User: The target is a helix-turn-helix domain-containing protein, or possibly one domain of it, and the binder is a nanobody.

Target: METYNPSTLLDEIQGLREEVRQVADFIKELKREYSVLEEKIELNSSDVMRLLGISKASLARWRDANAVPYRYVSCNHVLYPFKGLYIAVKSGRVTFKGFRRIEALQRLNAYKDGILKGYLGEDAQNLFEEL

Starting nanobody: QVQLAESGGGLVQAGGSLRLSCAASGRTSLIQGMGWFRQAPGKERDFVAGIFWFNGNTYYADSVKGRFTITRDNYKNTLYLQMDSLKPEDTAVYYCKGLVFNLDEPRLEGVWGQGTLVTVSS

A model of the two together, with the target as the first chain:
């Protein structure tokens, strides 16, 4: 049975506002954590080449031109930060004959999503069971 | 192009310990996580424990929490399952499962090992 007492209604409204604020705070924290994790994603040369459909020579030219961010782990081991690679493809800073730009971005996003699926915690066991 | 090979199974008395290994080979950079399942005779294959490569988070089935420990060797791409305080109900074929990214059709896929038998006697 619904009660239309003005003070009870005010309490319900204030309670709902607090719940909305808590959800908003939670979403803001999730976005910040997701952004921090995305910054840590790196790809090796072989995965970049296959994911984008480009040659070893093309990737080397991108490094020589400083068109994508990269770092050496050791001699002949190069890692490419995902975010910088994504931006370079999206902005058109790099051009290539592999996959078209839209498809390349979709493939990069699928790679990111695959890495980050396990981080959310609530899906971890389910992910192992489903796949 | 990822292959998984389990080892370390065998016969052990109740209360004993075993350590299972799962060695990954091939394009191991595509592995995003690995875990263990087990299948007792006449039963479904059940999740035991898992770990994600990216963040190192570990997960355990309730039936093994506190007794089993999953770890990995970053350099060898090898997954371990330390099984302590073993019980007869832990008797099963233990399977390693890898969550492997498919670069050609970009998505996460499951890959299974061949399994290793663990028998826990009374």
């Amino acid at each position: 049975m619904e009660t239309y007492n003005p003070s009870t209604l005010l309490d319900e409204i204030q309670g709902l506002r607090e719940e909305v604020r808590q959800v908003a705070d939670f979403i803001k924290e999730l976005k910040r954590e997701y952004s921090v994790l995305e910054e840590k994603i790196e790809l090796n040369s072989s995965d970049v080449m296959r994911l984008l459909g480009i040659s070893k020579a093309s990737l080397a030219r991108w490094r020589d031109a400083n068109a994508v961010p990269y770092r050496y782990v050791s001699c002949n081991h190069v890692l490419y930060p995902f975010k910088g690679l994504y931006i370079a493809v999206k902005s058109g800073r790099v051009t290539f004959k592999g996959f078209r730009r839209i498809e390349a971005l979709q493939r990069l996003n699928a790679y990111k999503d695959g890495i980050l699926k396990g981080y959310l915690g609530e899906d971890a066991q389910n992910l192992f069971e489903e796949l | 192009q990822v292959q998984l090979a389990e080892s370390g199974g065998g016969l052990v008395q109740a209360g004993g310990s075993l350590r299972l290994s799962c060695a990954a080979s091939g394009r191991t950079s595509l592995i995003q996580g690995m875990g263990w399942f087990r299948q007792a005779p006449g039963k479904e294959r059940d999740f035991v424990a898992g770990i994600f490569w990216f963040n190192g988070n570990t997960y355990y089935a309730d039936s093994v929490k506190g007794r089993f420990t999953i770890t990995r060797d970053n350099y060898k791409n090898t997954l371990y399952l330390q099984m302590d305080s073993l019980k007869p109900e832990d008797t099963a074929v233990y399977y390693c499962k890898g969550l492997v990214f498919n670069l050609d059709e970009p998505r996460l896929e499951g890959v299974w090992g061949q399994g290793t038998l663990v028998t826990v006697s009374s």

What is the site like?

Expert: It is mostly helical, with a charged patch at target Asp47, Arg50 and Arg107 and a largely nonpolar stretch from Ala110 to Leu131. Numbering is sequential along each chain, without an antibody scheme. All structures and outcomes here are predictions, so experiments might disagree. Substitutions are in the nanobody, and the residues they contact are the target's.

User: What about serine 29 to histidine with leucine 103 to isoleucine? In CDR1, Ser29 hydrogen-bonds to Asn44 and Asp47. In CDR3, Leu103 lies against Asp47, Arg50 and Leu51, its backbone bonding to Arg107.

Expert: The pair is computed to be favorable and becomes the best design so far. His29 keeps only the Asp47 bond. Ile103 trades the Arg107 bond for contact with Tyr111, and binder Pro106 gains Leu51. Better nonpolar packing may explain this, though neither substitution is isolated.

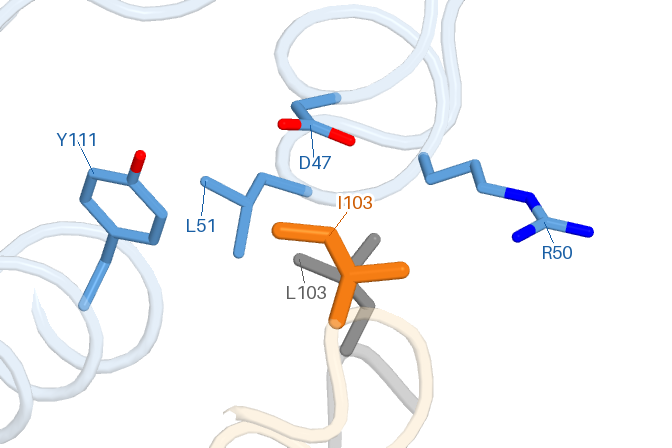
Leucine 103 to isoleucine, with the old side chain gray, the new one orange, and target Asp47, Arg50, Leu51 and Tyr111 blue. In every panel, a dashed line is a polar contact in that particular model; the text goes by what most predictions agree on, which may be fewer bonds.

User: Next come phenylalanine 52 to methionine, proline 106 to valine and leucine 108 to isoleucine. Phe52, in CDR2, covers Gly118, Ala124, Leu127 and Phe128. In CDR3, Pro106 meets Leu51 and Arg107, and Leu108 meets Leu131.

Expert: This variant is computed to be unfavorable and is dropped. Met52 retains only Ala124 and Phe128, Val106 swaps Leu51 for Ala110, and Ile108 shifts to Gly114 and Lys117. Losing contact with three target leucines may be the cost.

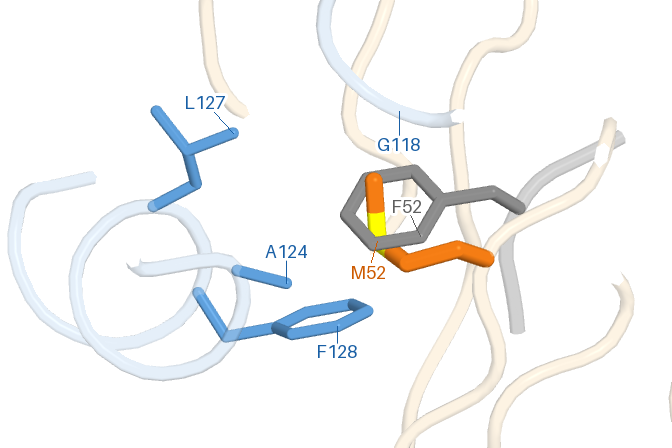
Phenylalanine 52 to methionine, with target Gly118, Ala124, Leu127 and Phe128.

User: And phenylalanine 101 to tryptophan? This CDR3 ring rests on Ala110, Tyr111 and Gly114.

Expert: That is computed to be strongly unfavorable, with no reliable binding arrangement, so Phe101 stays. Small alanine and glycine let a ring sit close to the helix, where the larger indole probably does not fit.

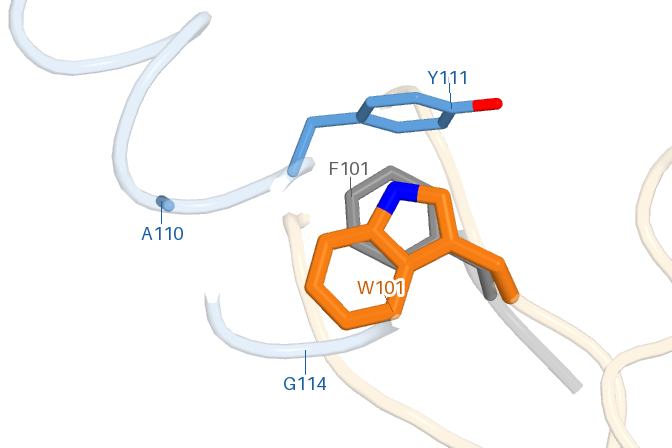
Phenylalanine 101 to tryptophan, with target Ala110, Tyr111 and Gly114.

User: How do asparagine 55 to tryptophan, tyrosine 59 to tryptophan and isoleucine 103 to tryptophan fare together? In CDR2, Asn55 touches Tyr119 and Tyr59 touches Ala124. Ile103 sits among Asp47, Arg50, Leu51 and Tyr111.

Expert: They are computed to be very unfavorable and are discarded. The nanobody cannot be placed with confidence. Crowding is plausible, but no single tryptophan can be blamed.

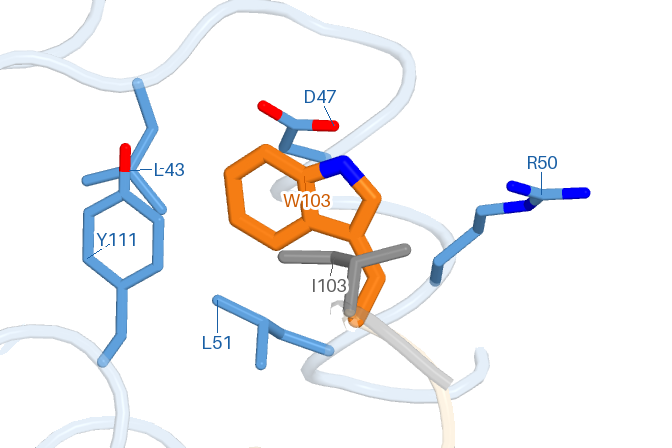
Isoleucine 103 to tryptophan, overlaid on the earlier design's pose, with target Leu43, Asp47, Arg50, Leu51 and Tyr111.

User: What about isoleucine 103 to tyrosine alone, starting from those same four contacts?

Expert: It too is computed to be strongly unfavorable, leaving no trustworthy pose. Ile103 stays, and this niche seems too tight for an aromatic ring.

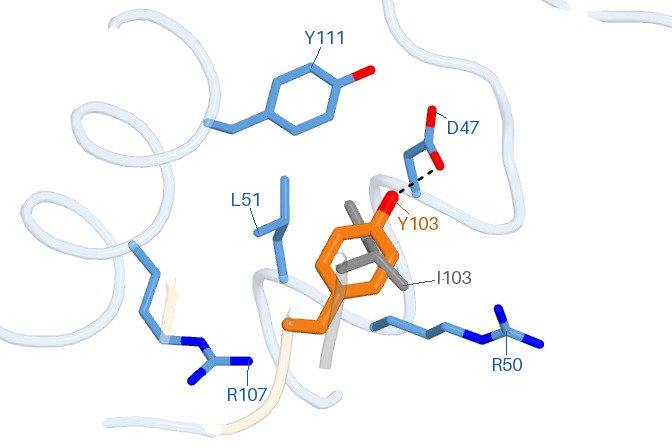
Isoleucine 103 to tyrosine, with target Asp47, Arg50, Leu51, Arg107 and Tyr111.

User: Consider leucine 30 to glutamate, tyrosine 59 to phenylalanine and aspartate 104 to threonine. Leu30 in CDR1 grazes Asp47, and Tyr59 touches Ala124. Asp104 in CDR3 salt-bridges Arg50 and bonds to Arg107 through its backbone.

Expert: The combination is computed to be unfavorable and is not kept. Glu30 pairs with Arg50 but sits near the like-charged Asp47. Thr104 keeps only the backbone bond, and Phe59 still touches Ala124. The relocated negative charge may be less well placed.

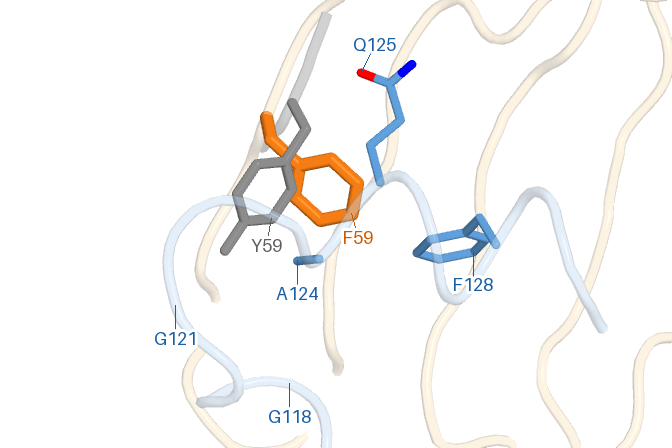
Tyrosine 59 to phenylalanine, with target Gly118, Gly121, Ala124, Gln125 and Phe128.

User: What of glycine 50 to histidine, phenylalanine 52 to serine and glycine 110 to alanine? Gly50 in CDR2 brushes Phe128, Gly110 in CDR3 brushes Leu131, and Phe52 has its four contacts.

Expert: Together they are computed to be about neutral and are not adopted. His50 hydrogen-bonds to Gln125 and meets Phe128, and binder Ala110 rests on Leu131, while Ser52 only skims Gly118. Gains and losses may cancel.

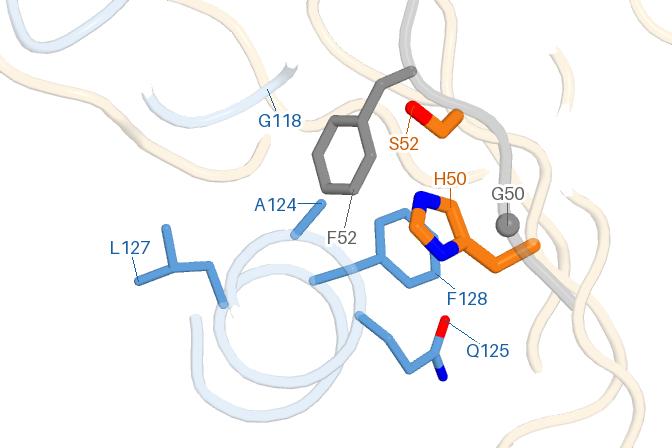
Phenylalanine 52 to serine and glycine 50 to histidine, with target Gly118, Ala124, Gln125, Leu127 and Phe128.

User: And tyrosine 59 to phenylalanine by itself, at the Ala124 contact?

Expert: The computed effect is negligible, so Tyr59 remains. Phe59 keeps that contact, suggesting the hydroxyl contributes little and the earlier setback came from the accompanying substitutions.

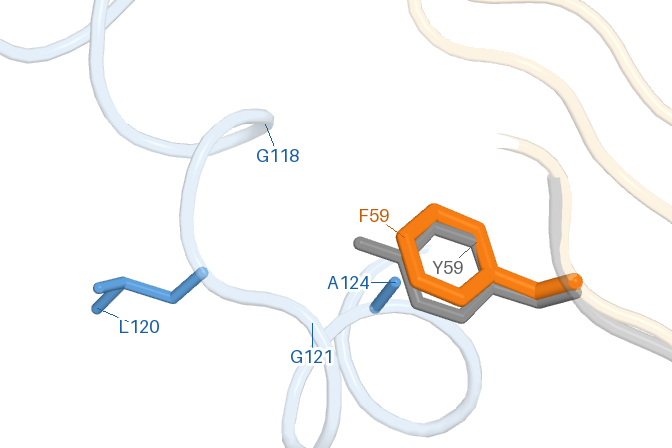
Tyrosine 59 to phenylalanine, with target Gly118, Leu120, Gly121 and Ala124.

User: How about phenylalanine 52 to tryptophan, where the ring covers Gly118, Ala124, Leu127 and Phe128?

Expert: This is computed to be roughly neutral and is not carried forward. Trp52 lies against Ile115 and Gly118 and bonds to the Ile115 backbone, apparently exchanging one set of contacts for a comparable one.

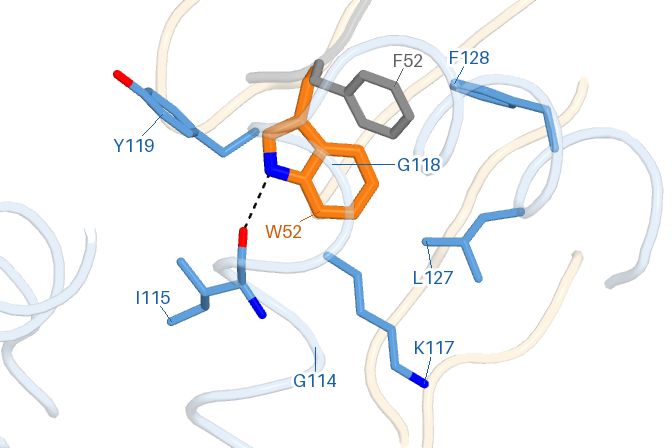
Phenylalanine 52 to tryptophan, with target Ile115, Gly118, Leu127 and Phe128.

User: What does tyrosine 59 to threonine do? The tyrosine touches Ala124.

Expert: It is computed to be favorable, making this the best design so far. Thr59 also touches Ala124, so the contacts do not explain the gain. A compact side chain may simply fit more easily than a ring.

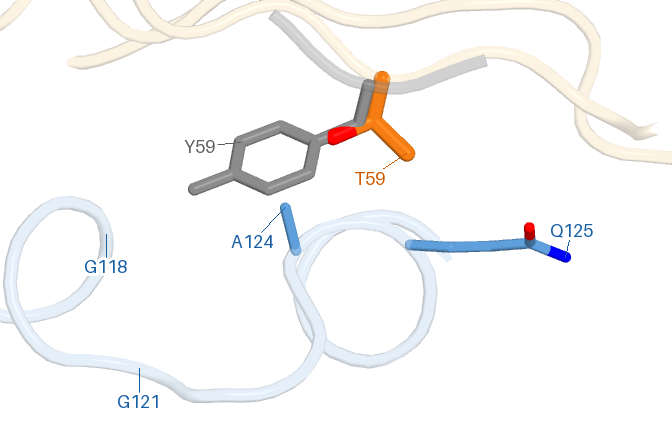
Tyrosine 59 to threonine, with target Gly118, Gly121, Ala124 and Gln125.

User: In CDR1, what about arginine 27 to tyrosine with glutamine 32 to lysine? Arg27 salt-bridges Asp47 but lies against the like-charged Arg50, and Gln32 touches Ile115.

Expert: The pair is computed to make little difference and is set aside. Tyr27 makes no lasting contact, while Lys32 still touches Ile115. Removing an attraction and a repulsion together may even out.

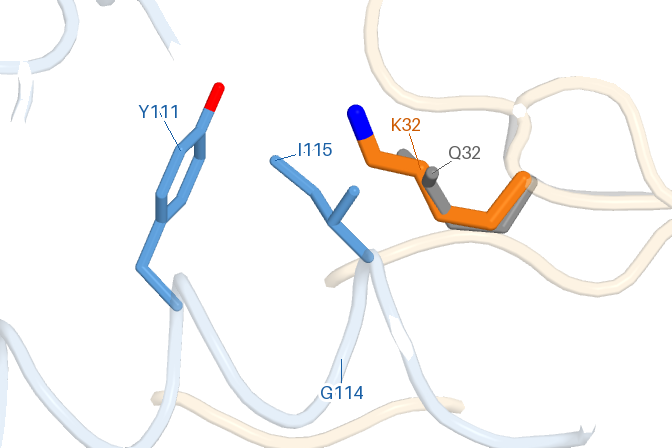
Glutamine 32 to lysine, with target Tyr111, Gly114 and Ile115.

User: And proline 106 to valine alone? The proline leans on Leu51 and Arg107.

Expert: Valine is computed to be unfavorable, so proline stays. Val106 keeps both contacts and adds Ala110, but binder Asp104 loses its backbone bond to Arg107. Proline's rigid ring may help shape CDR3, which could also bear on the earlier valine variant.

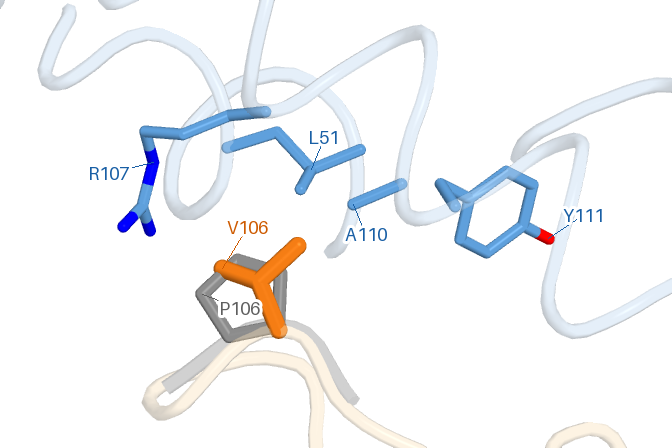
Proline 106 to valine, with target Leu51, Arg107, Ala110 and Tyr111.

User: Take threonine 59 to glutamate, lysine 97 to tyrosine and proline 106 to asparagine. Thr59 meets Ala124, and Pro106 meets Leu51 and Arg107. Lys97 in CDR3 bonds to the backbones of Phe128 and Leu131.

Expert: These are computed to be highly unfavorable and are dropped. No dependable pose emerges. Losing the lysine's bonds or the proline's rigidity could matter, as could the added charge.

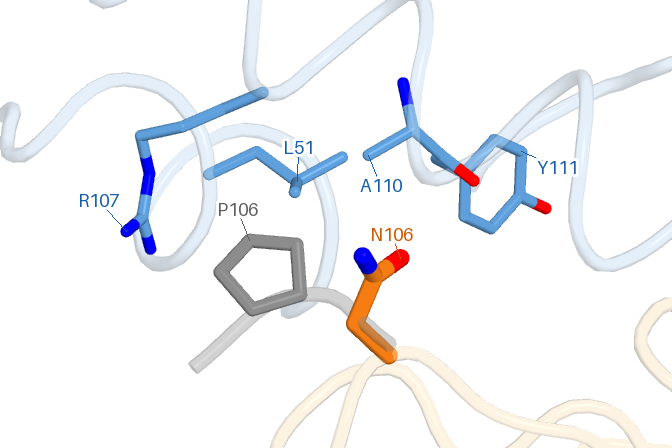
Proline 106 to asparagine, with target Leu51, Arg107, Ala110 and Tyr111.

User: What about glutamine 32 to isoleucine, phenylalanine 52 to isoleucine and phenylalanine 54 to serine? Gln32 touches Ile115, Phe52 has its four contacts, and Phe54 in CDR2 reaches Leu37, Ile115, Leu116 and Tyr119.

Expert: This variant is computed to be favorable and becomes the best design so far. Ile32 meets Ile115 and Lys117, Ile52 keeps Gly118 and Ala124, and Ser54 keeps Tyr119. Binder Asn55 gains hydrogen bonds to the backbones of Gly118 and Tyr119. Smaller side chains may let CDR2 settle closer, though the credit cannot be divided.

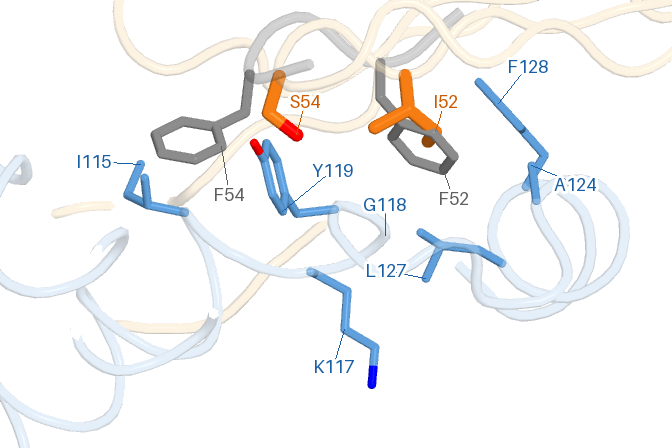
Phenylalanine 52 to isoleucine and phenylalanine 54 to serine, with target Ile115, Gly118, Tyr119 and Ala124.

User: How about glycine 33 to histidine, serine 54 to aspartate and isoleucine 103 to methionine? Gly33 scarcely reaches Phe128, Ser54 touches Tyr119, and Ile103 fills its niche by Leu51 and Tyr111.

Expert: The set is computed to be unfavorable and is not kept. His33 bonds to the Gly118 backbone and meets Ala124 and Phe128. Asp54 and Met103 preserve the old contacts, and Met103 adds a backbone bond to Arg107. However, binder Ile32 loses Ile115, and Ile52 loses Gly118 and Ala124, so the histidine may be displacing its neighbors.

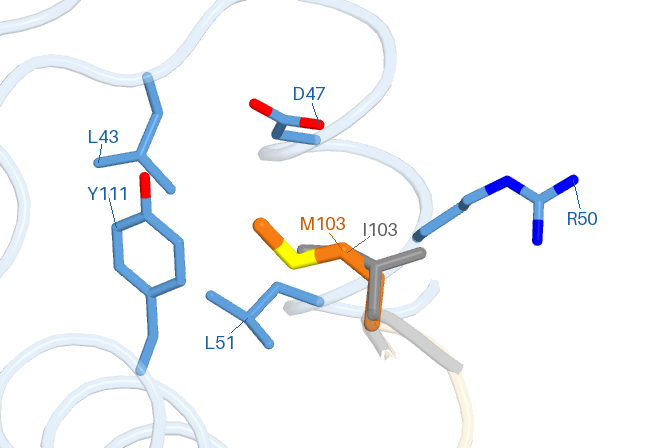
Isoleucine 103 to methionine, with target Leu43, Asp47, Arg50, Leu51 and Tyr111.

User: And histidine 29 to arginine, isoleucine 32 to leucine and aspartate 104 to threonine? His29 bonds to Asp47, Ile32 touches Ile115 and Lys117, and Asp104 holds Arg50 and Arg107.

Expert: Computed to be unfavorable, this variant is also dropped. Arg29 salt-bridges Asp47, but binder Arg27 stops doing so. Leu32 loses Lys117, Thr104 loses Arg50, and binder Asn55 loses its Gly118 bond. Both Thr104 variants fare worse, hinting that the Arg50 bridge matters, though neither isolates it.

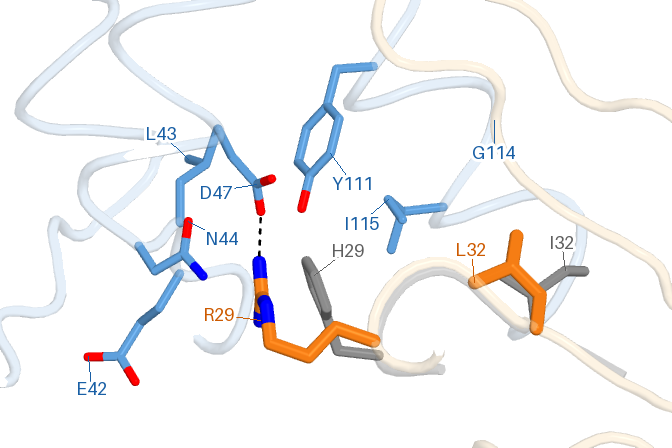
Histidine 29 to arginine and isoleucine 32 to leucine, with target Asn44, Asp47, Tyr111 and Ile115.

User: Which design is best overall?

Expert: The one carrying His29, Ile32, Ile52, Ser54, Thr59 and Ile103. It is computed to be far more favorable than the start, with a confidently predicted interface.

Final nanobody: QVQLAESGGGLVQAGGSLRLSCAASGRTHLIIGMGWFRQAPGKERDFVAGIIWSNGNTTYADSVKGRFTITRDNYKNTLYLQMDSLKPEDTAVYYCKGLVFNIDEPRLEGVWGQGTLVTVSS

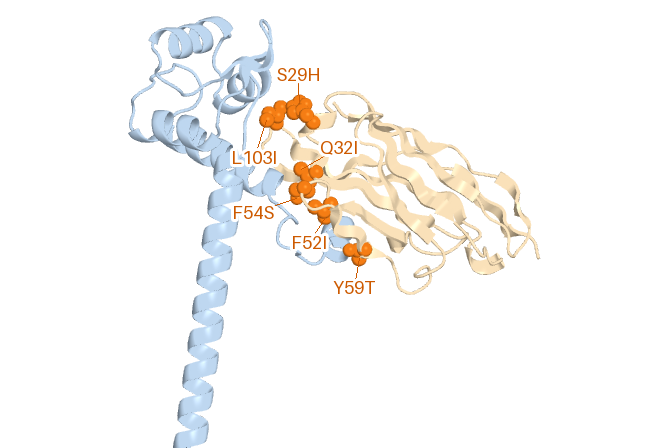
The whole final complex, with the target pale blue, the binder pale orange and side chains that differ from the start as orange spheres.

User: What does this target want from a binder?

Expert: The predictions favor a closely fitted CDR3, with phenylalanine at 101 over target Ala110, Tyr111 and Gly114, isoleucine at 103 by Leu51 and Tyr111, and proline at 106. Binder Phe37, Phe47, Leu99 and Leu108 cover the target's C-terminal end, although their individual worth is untested.

The best design also has polar partners: His29 for target Asp47, Asp104 for Arg50, and Asn55 and Lys97 for exposed backbone. Compact threonine is favored at 59, as is the combination of isoleucines at 32 and 52 with serine at 54.

The predictions argue against tryptophan at 101, aromatic rings at 103 and valine at 106, and more tentatively against removing the charge at 104.